Substitutions in a minibinder designed against a Nudix hydrolase domain

An arginine on a target strand, lying against both an aspartate and a phenylalanine of the binder, was the most distinctive residue of this site. The target was a Nudix hydrolase domain-containing protein from Gammaproteobacteria, and the binder had 88 residues. All structures and binding effects described here were computed, not measured.

Target sequence: MRTRRSARLLILNASHNLLLFRFVHTQDALAGHAYWATPGGGVEEGESFEQAALRELYEETGIRRNDPGPSRRERCFVMTLPSGERVQAHERFFIINVSGDEIDTLGWSENEKSVIASYYWWSISALNATTETVYPDNLVEMLTSMDSDSSGK

Starting design: QRRRGDLRVRQRSPREWDVTLDGTFYILRVLPDASAELSDPRRQATDRFADAEYVIRFLGARLERGYSPESARIHARLADEVREAARQ

Predicted structure:
């Protein structure tokens, strides 16, 4: 089974709110679907997960870093692509702390411009209360498990 | 009637547990490097937590939505077992 690798970004501002992009599909096979998802994207041929994390961070937000830090969480799961091909998705999550809320969207591809409708900085309480579709699942619990390390004083 | 966040746990070995949370079955493993894996075999999905403490907190956070005193005691016992396994 083919492995499809991706880097995902948990981008947190000084208020500890998480950056999510809102995707709205109108012209492709997902037409009629809207959801929020973490920034990130596929690992390219010849690229490490860490290199993909930094590239996607810059492309999607304009933020430059030399080191994404260690991956705190990874997921492997089987998914079926629209083509009918079954792949093993392999995702690694990187925490990126930022001091402000400004992002630069000039680096978005034409495809990203066509499907990314907006972005928003979500608090934990807002994520817990929302009825909108948010990916990944269990995002509140994921963030809460990592944030507990900082509550030690 | 309000649904509870049901946690059921059975230790299979010093480093492996069967865990059922809200009707979903998982296999929890603590690895020699003190990381942990939580697997859902029916969905062929595995989450790896870089530190076994993170899986304890993750499961605890999921319980808060339907928390019962029994689930809290089960979680506390699991946490102790996981921490012990991570020290070895």
């Amino acid at each position: 089974m083919r492995t499809r690798r991706s880097a995902r970004l948990l981008i947190l501002n000084a208020s500890h709110n998480l950056l999510l992009f809102r995707f709205v599909h109108t012209q492709d096979a997902l037409a009629g679907h809207a959801y929020w998802a973490t920034p990130g994207g596929g690992v390219e041929e010849g690229e490490s997960f860490e290199q993909a994390a930094l590239r996607e961070l810059y492309e999607e937000t304009g933020i430059r870093r030399n080191d994404p830090g260690p991956s705190r969480r990874e997921r492997c799961f089987v998914m079926t692509l629209p083509s009918g091909e079954r792949v093993q998705a392999h995702e690694r999550f990187f925490i990126i702390n930022v001091s402000g809320d400004e992002i630069d969207t000039l680096g978005w591809s034409e495809n990203e411009k066509s499907v990314i409708a907006s972005y928003y900085w979500w608090s934990i309480s807002a994520l817990n209360a929302t009825t909108e579709t948010v990916y990944p699942d269990n995002l509140v619990e994921m963030l809460t498990s990592m944030d507990s390390d900082s509550s030690g004083k | 009637q309000r649904r509870r966040g049901d946690l059921r746990v059975r230790q299979r070995s010093p480093r492996e547990w069967d865990v059922t949370l809200d009707g979903t079955f998982y296999i929890l493993r603590v690895l020699p490097d003190a990381s942990a894996e939580l697997s859902d075999p029916r969905r062929q999905a595995t989450d790896r937590f870089a530190d076994a403490e993170y899986v304890i907190r993750f499961l605890g956070a999921r319980l808060e939505r339907g928390y019962s005193p029994e689930s809290a005691r089960i979680h506390a016992r699991l946490a102790d077992e996981v921490r012990e396994a991570a020290r070895q």

In the starting model, the binder's fifth strand and the following loop paired with the backbone of target R72, E74 and C76. Its helix lay across the target surface around E141 and S145. Each variant was made from, and compared with, the working design, meaning the best up to that point.

1. F58Y replaced a binder helix residue that rested against target N138, E141 and M142. The substitution was expected to enhance affinity and was kept. The tyrosine still touched N138 and E141 and added a hydrogen bond to N138, which binder R62 now also reached. The hydroxyl probably suited this partly polar surface while preserving the ring's packing.

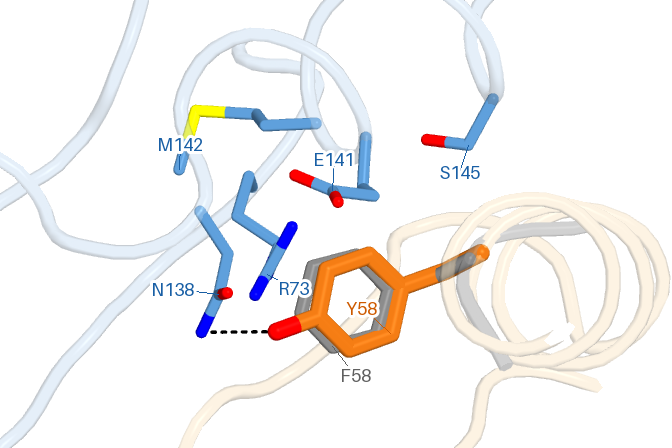
F58Y near target N138, E141 and M142, with the old side chain gray, the new one orange and target residues blue. Dashes in these pictures mark polar contacts in a single prediction; the text follows the consensus of the predictions, so the two can differ.

2. A45Q and A50S changed a strand alanine that grazed target C76 and F77 and a loop alanine paired with the target R72 backbone. The pair was predicted to be beneficial, and both entered the working design. Q45 lay against target R75 and F77, while S50 added a hydrogen bond to the R72 backbone. Either fuller packing or the added bond could have accounted for the gain.

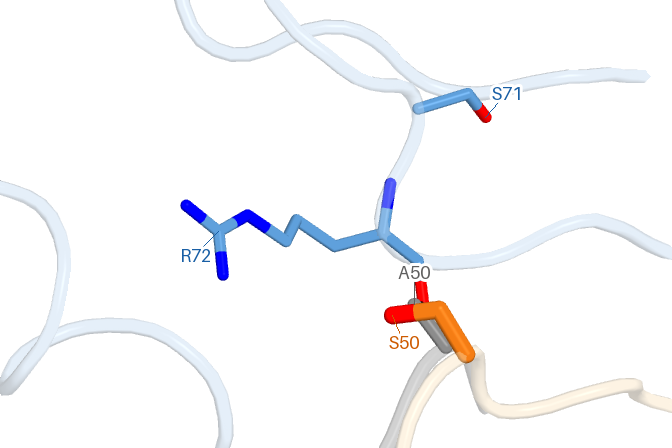
A50S beside target S71 and R72.

3. T24V altered a residue on the binder's third strand that had no lasting contact with the target. It was predicted to be neutral and was not retained. Valine likewise stayed clear of the target, which probably explained the indifference.

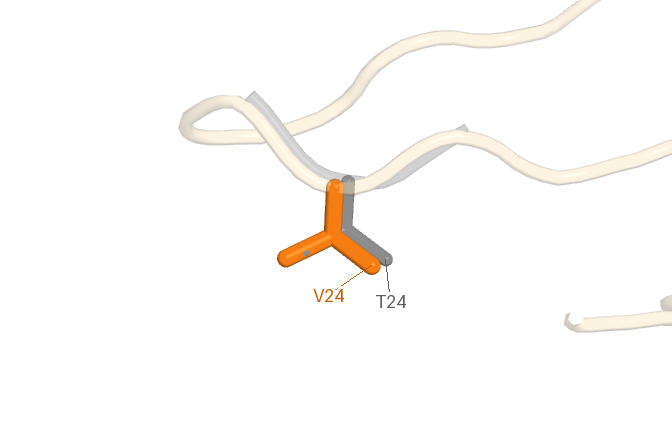
T24V, with no target residue near enough to be drawn.

4. T46I, R48F and R57L were combined. T46 and R48 had paired with the backbone of target C76 and E74, R48 also forming a salt bridge with E74, and R57 had hydrogen-bonded to target S145 and S148. This variant was expected to be a far weaker binder and was discarded. It could not be placed reliably on the target. Trading polar side chains for hydrophobic ones may have been costly, but no single substitution could be blamed.

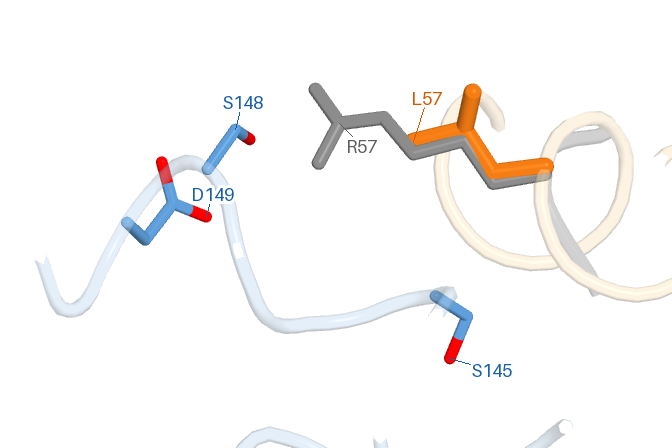
R57L superimposed on the earlier design's pose, near target S145, S148 and D149.

5. D6G and P14E changed loop residues without persistent target contacts, and R62L changed a helix residue touching target N138 and E141. Together they were expected to help, and all were carried forward. L62 kept the same partners, and binder Y58 gained contact with target R73. Leucine may have packed more neatly while removing positive charge near an arginine-rich strand, although the loop changes could also have contributed.

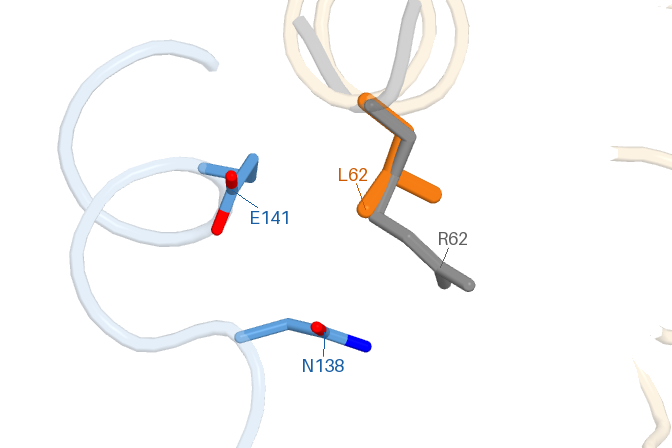
R62L with target N138 and E141.

6. D47Y replaced the strand aspartate that formed salt bridges with target R73 and R75. It was predicted to be strongly deleterious, so D47 stayed. No dependable model of the complex emerged. A bulky, neutral ring presumably could not substitute for a compact carboxylate beside these arginines.

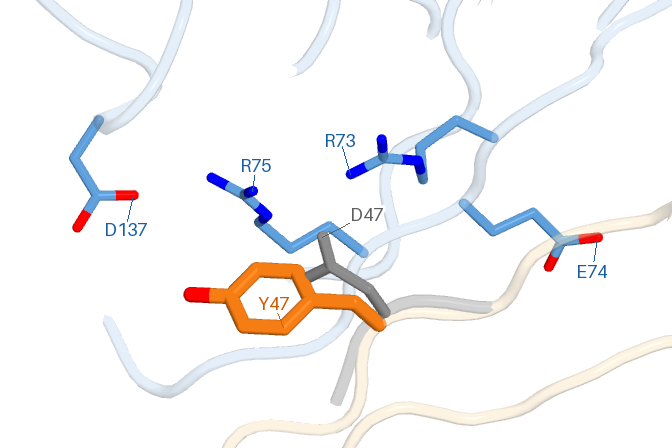
D47Y overlaid on the earlier design's pose, with target R73, E74, R75 and D137.

7. Q45V and S50A altered the glutamine lying against target R75 and F77 and the serine paired with target R72. The combination was expected to reduce affinity and was set aside. Both new residues kept their predecessors' partners, so the contacts did not explain the decline.

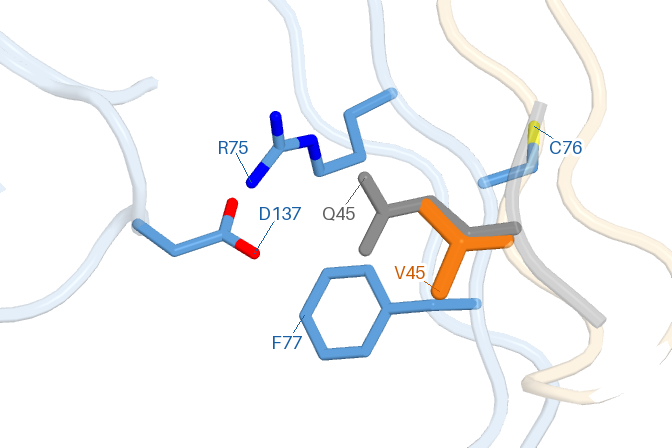
Q45V near target R75, C76 and F77.

8. D47E, R48A and Y54F changed the residues that, respectively, bridged target R73 and R75, paired with the E74 backbone and leaned on R72. They were expected to hurt binding severely and were not adopted. The variant's position on the target was uncertain. Glutamate preserved the charge, so its extra length may have mattered, but the other substitutions were also possible causes.

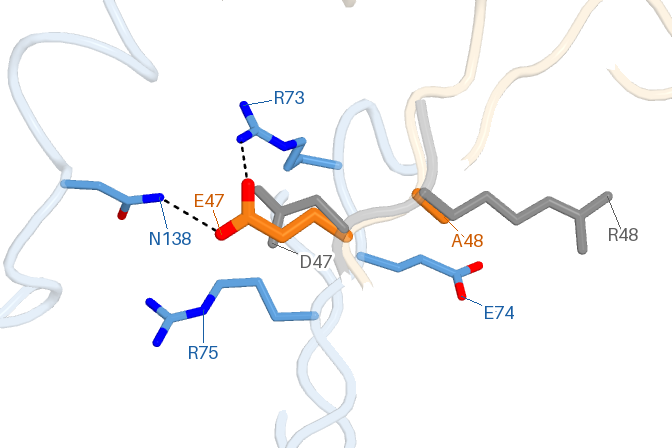
D47E and R48A with target R73, E74 and R75.

9. Q44G, Q45V and T46F covered consecutive strand positions. Q44 had only brushed target C76, F77 and V78, Q45 had contacted R75 and F77, and T46 had paired with the C76 backbone. A weaker binder was expected, and the working design stood. F46 kept the pairing and lay along target E74 to C76, but V45 did not reach R75. Among other shifts, binder R43 lost its salt bridge to target D137. These losses, or a strand loosened by glycine, may have outweighed the new packing.

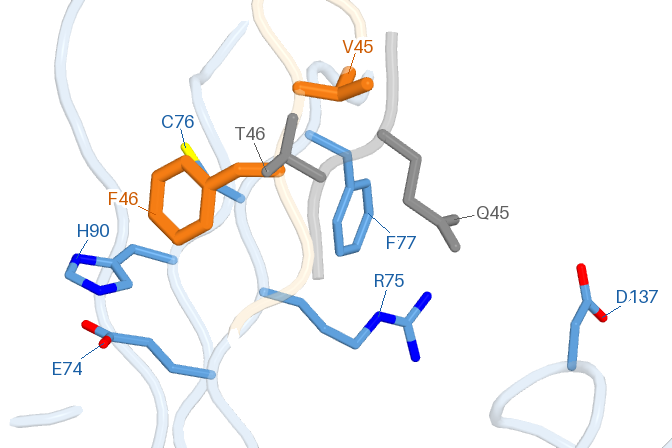
T46F and Q45V alongside target E74, R75, C76 and F77.

10. Q45D put an acid in place of the glutamine that touched target R75 and F77. Affinity was expected to fall sharply, and Q45 was retained. D45 only skimmed target C76, F77 and V78. Binder R48 gained contact with target E74, but the bridge from binder R43 to target D137 disappeared. Aspartate is short and poorly suited to strands, and its charge may have been repelled by D137.

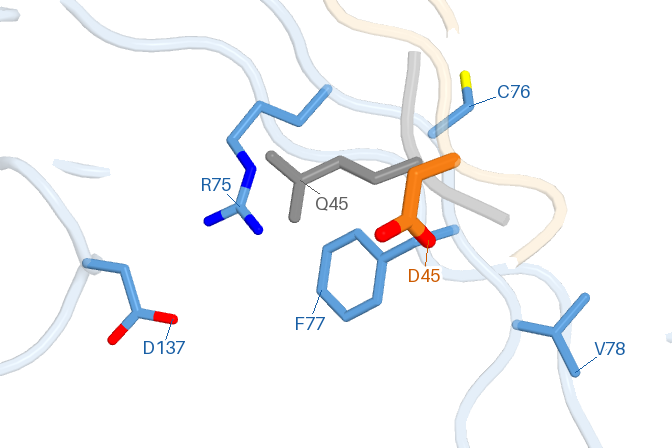
Q45D near target R75, F77 and D137.

11. S50D and A61L changed the loop serine paired with target R72 and a helix alanine facing target E141 and T144. The pair was predicted to be deleterious and was dropped. D50 gained a salt bridge to R72 and L61 also reached target S145, yet binder D47 and Y58 both lost packing against target R73. The larger leucine might have displaced the helix, though its effect was not isolated.

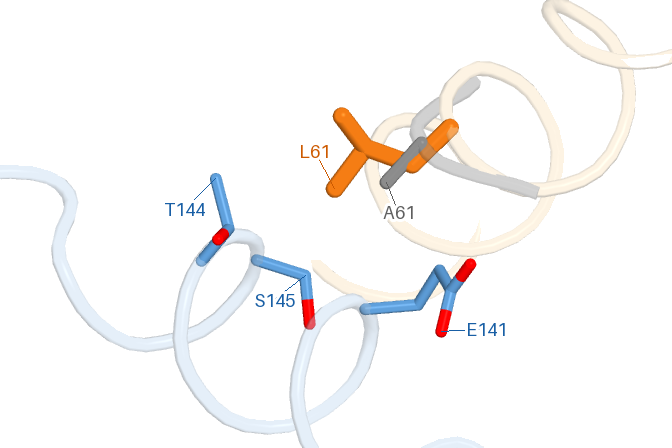
A61L with target E141, T144 and S145.

12. T20R and E64R, at positions lacking stable target contacts, accompanied Q45V, at the position touching target R75 and F77. Predicted affinity was essentially unchanged, and the working design remained as it was. V45 maintained the packing, R64 grazed target T144, and R20 found no steady partner. Valine thus seemed tolerable here, hinting that S50A contributed to the decline in variant 7, unless the new arginines masked a cost.

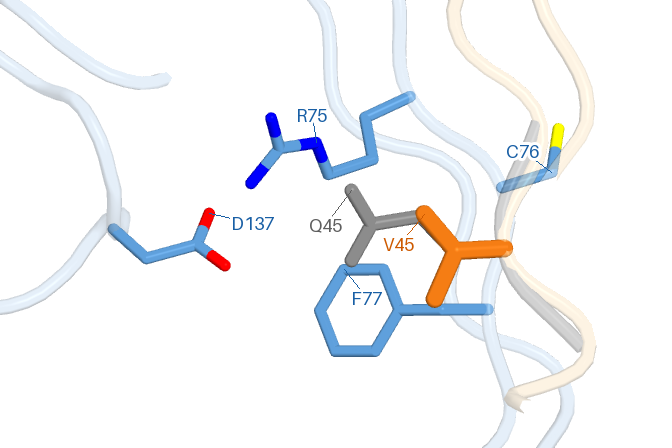
Q45V beside target R75, F77 and D137.

13. T46V and D47Q replaced the threonine paired with target C76 and the aspartate bridging target R73 and R75. This variant was expected to be a much weaker binder and was rejected. Its binding mode could not be established. Loss of the negative charge was a plausible cause, consistent with D47Y, although T46V was not tested alone.

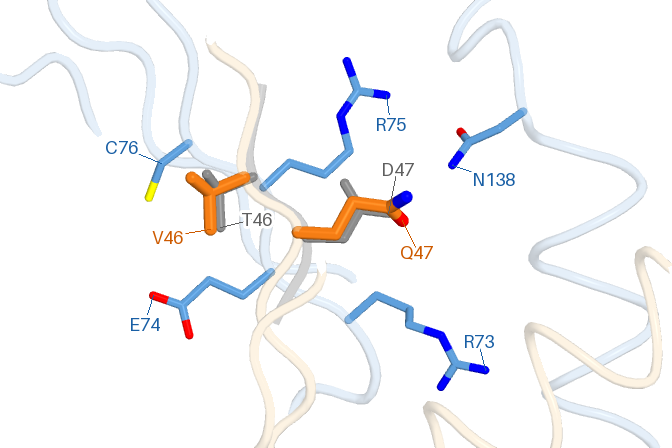
D47Q and T46V with target R73, E74, R75 and C76.

14. Y58K exchanged the tyrosine that sat among target R73, N138, E141 and M142 and hydrogen-bonded to N138. The substitution was expected to reduce affinity greatly, and tyrosine was kept. Modelling gave no trustworthy complex. Lysine probably lacked the breadth to cover this patch and would have brought positive charge close to R73.

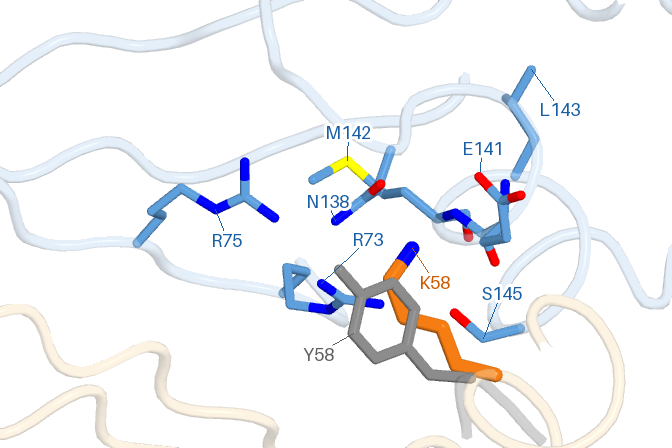
Y58K placed on the earlier design's pose, among target R73, N138, E141 and M142.

15. D47K, Y58A and A61Q changed the aspartate bridging target R73 and R75, the tyrosine bonded to target N138, and the alanine facing target E141 and T144. The set was predicted to be highly deleterious and was not taken forward. No reliable placement was found. Charge reversal and removal of the ring were both likely liabilities, given variants 6 and 14, while the role of A61Q remained unknown.

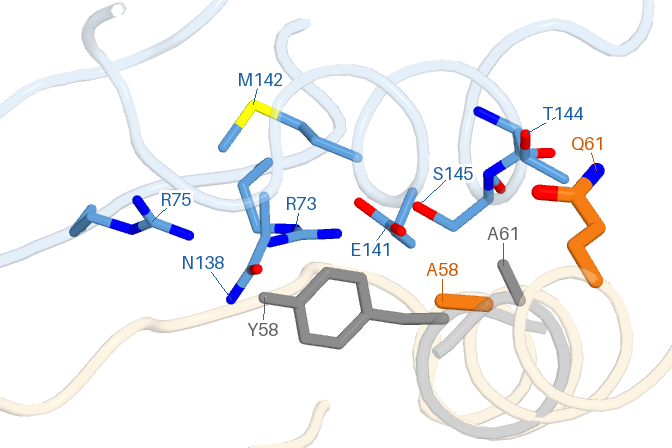
Y58A and A61Q mapped onto the earlier design's pose, near target N138, E141, M142 and T144.

The best design overall was variant 5, which carried D6G, P14E, A45Q, A50S, F58Y and R62L. It was expected to be a far stronger binder than the starting design, and its interface was modelled with confidence.

Final design: QRRRGGLRVRQRSEREWDVTLDGTFYILRVLPDASAELSDPRRQQTDRFSDAEYVIRYLGALLERGYSPESARIHARLADEVREAARQ

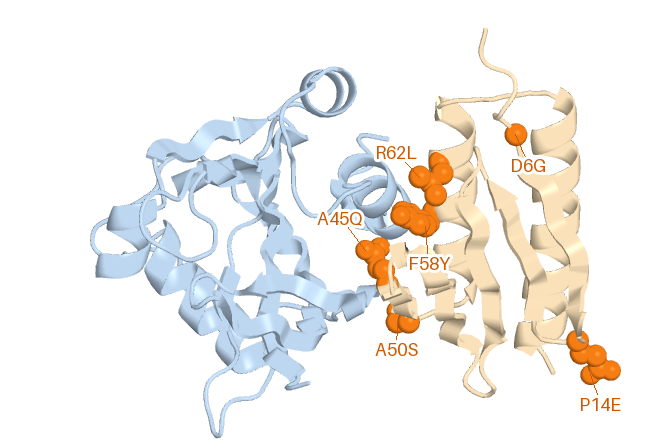
The final complex, with the target pale blue, the binder pale orange and side chains that differ from the start as orange spheres.

The predictions favored a binder whose backbone at positions 46, 48 and 50 paired with target C76, E74 and R72. The clearest side-chain preferences were aspartate at binder position 47, facing target R73 and R75, and tyrosine at 58, spanning target R73, E141 and M142 while bonding to N138. Binder position 45 favored an uncharged residue able to pack against target R75 and F77, namely glutamine or possibly valine. Serine at 50, alanine at 61 and leucine at 62 were supported only by combined substitutions. The predictions argued against aspartate at 45, replacement of D47 and loss of the ring at 58, and, less directly, against bulky residues at 46 or 61 and removal of the binder's arginines at 48 and 57.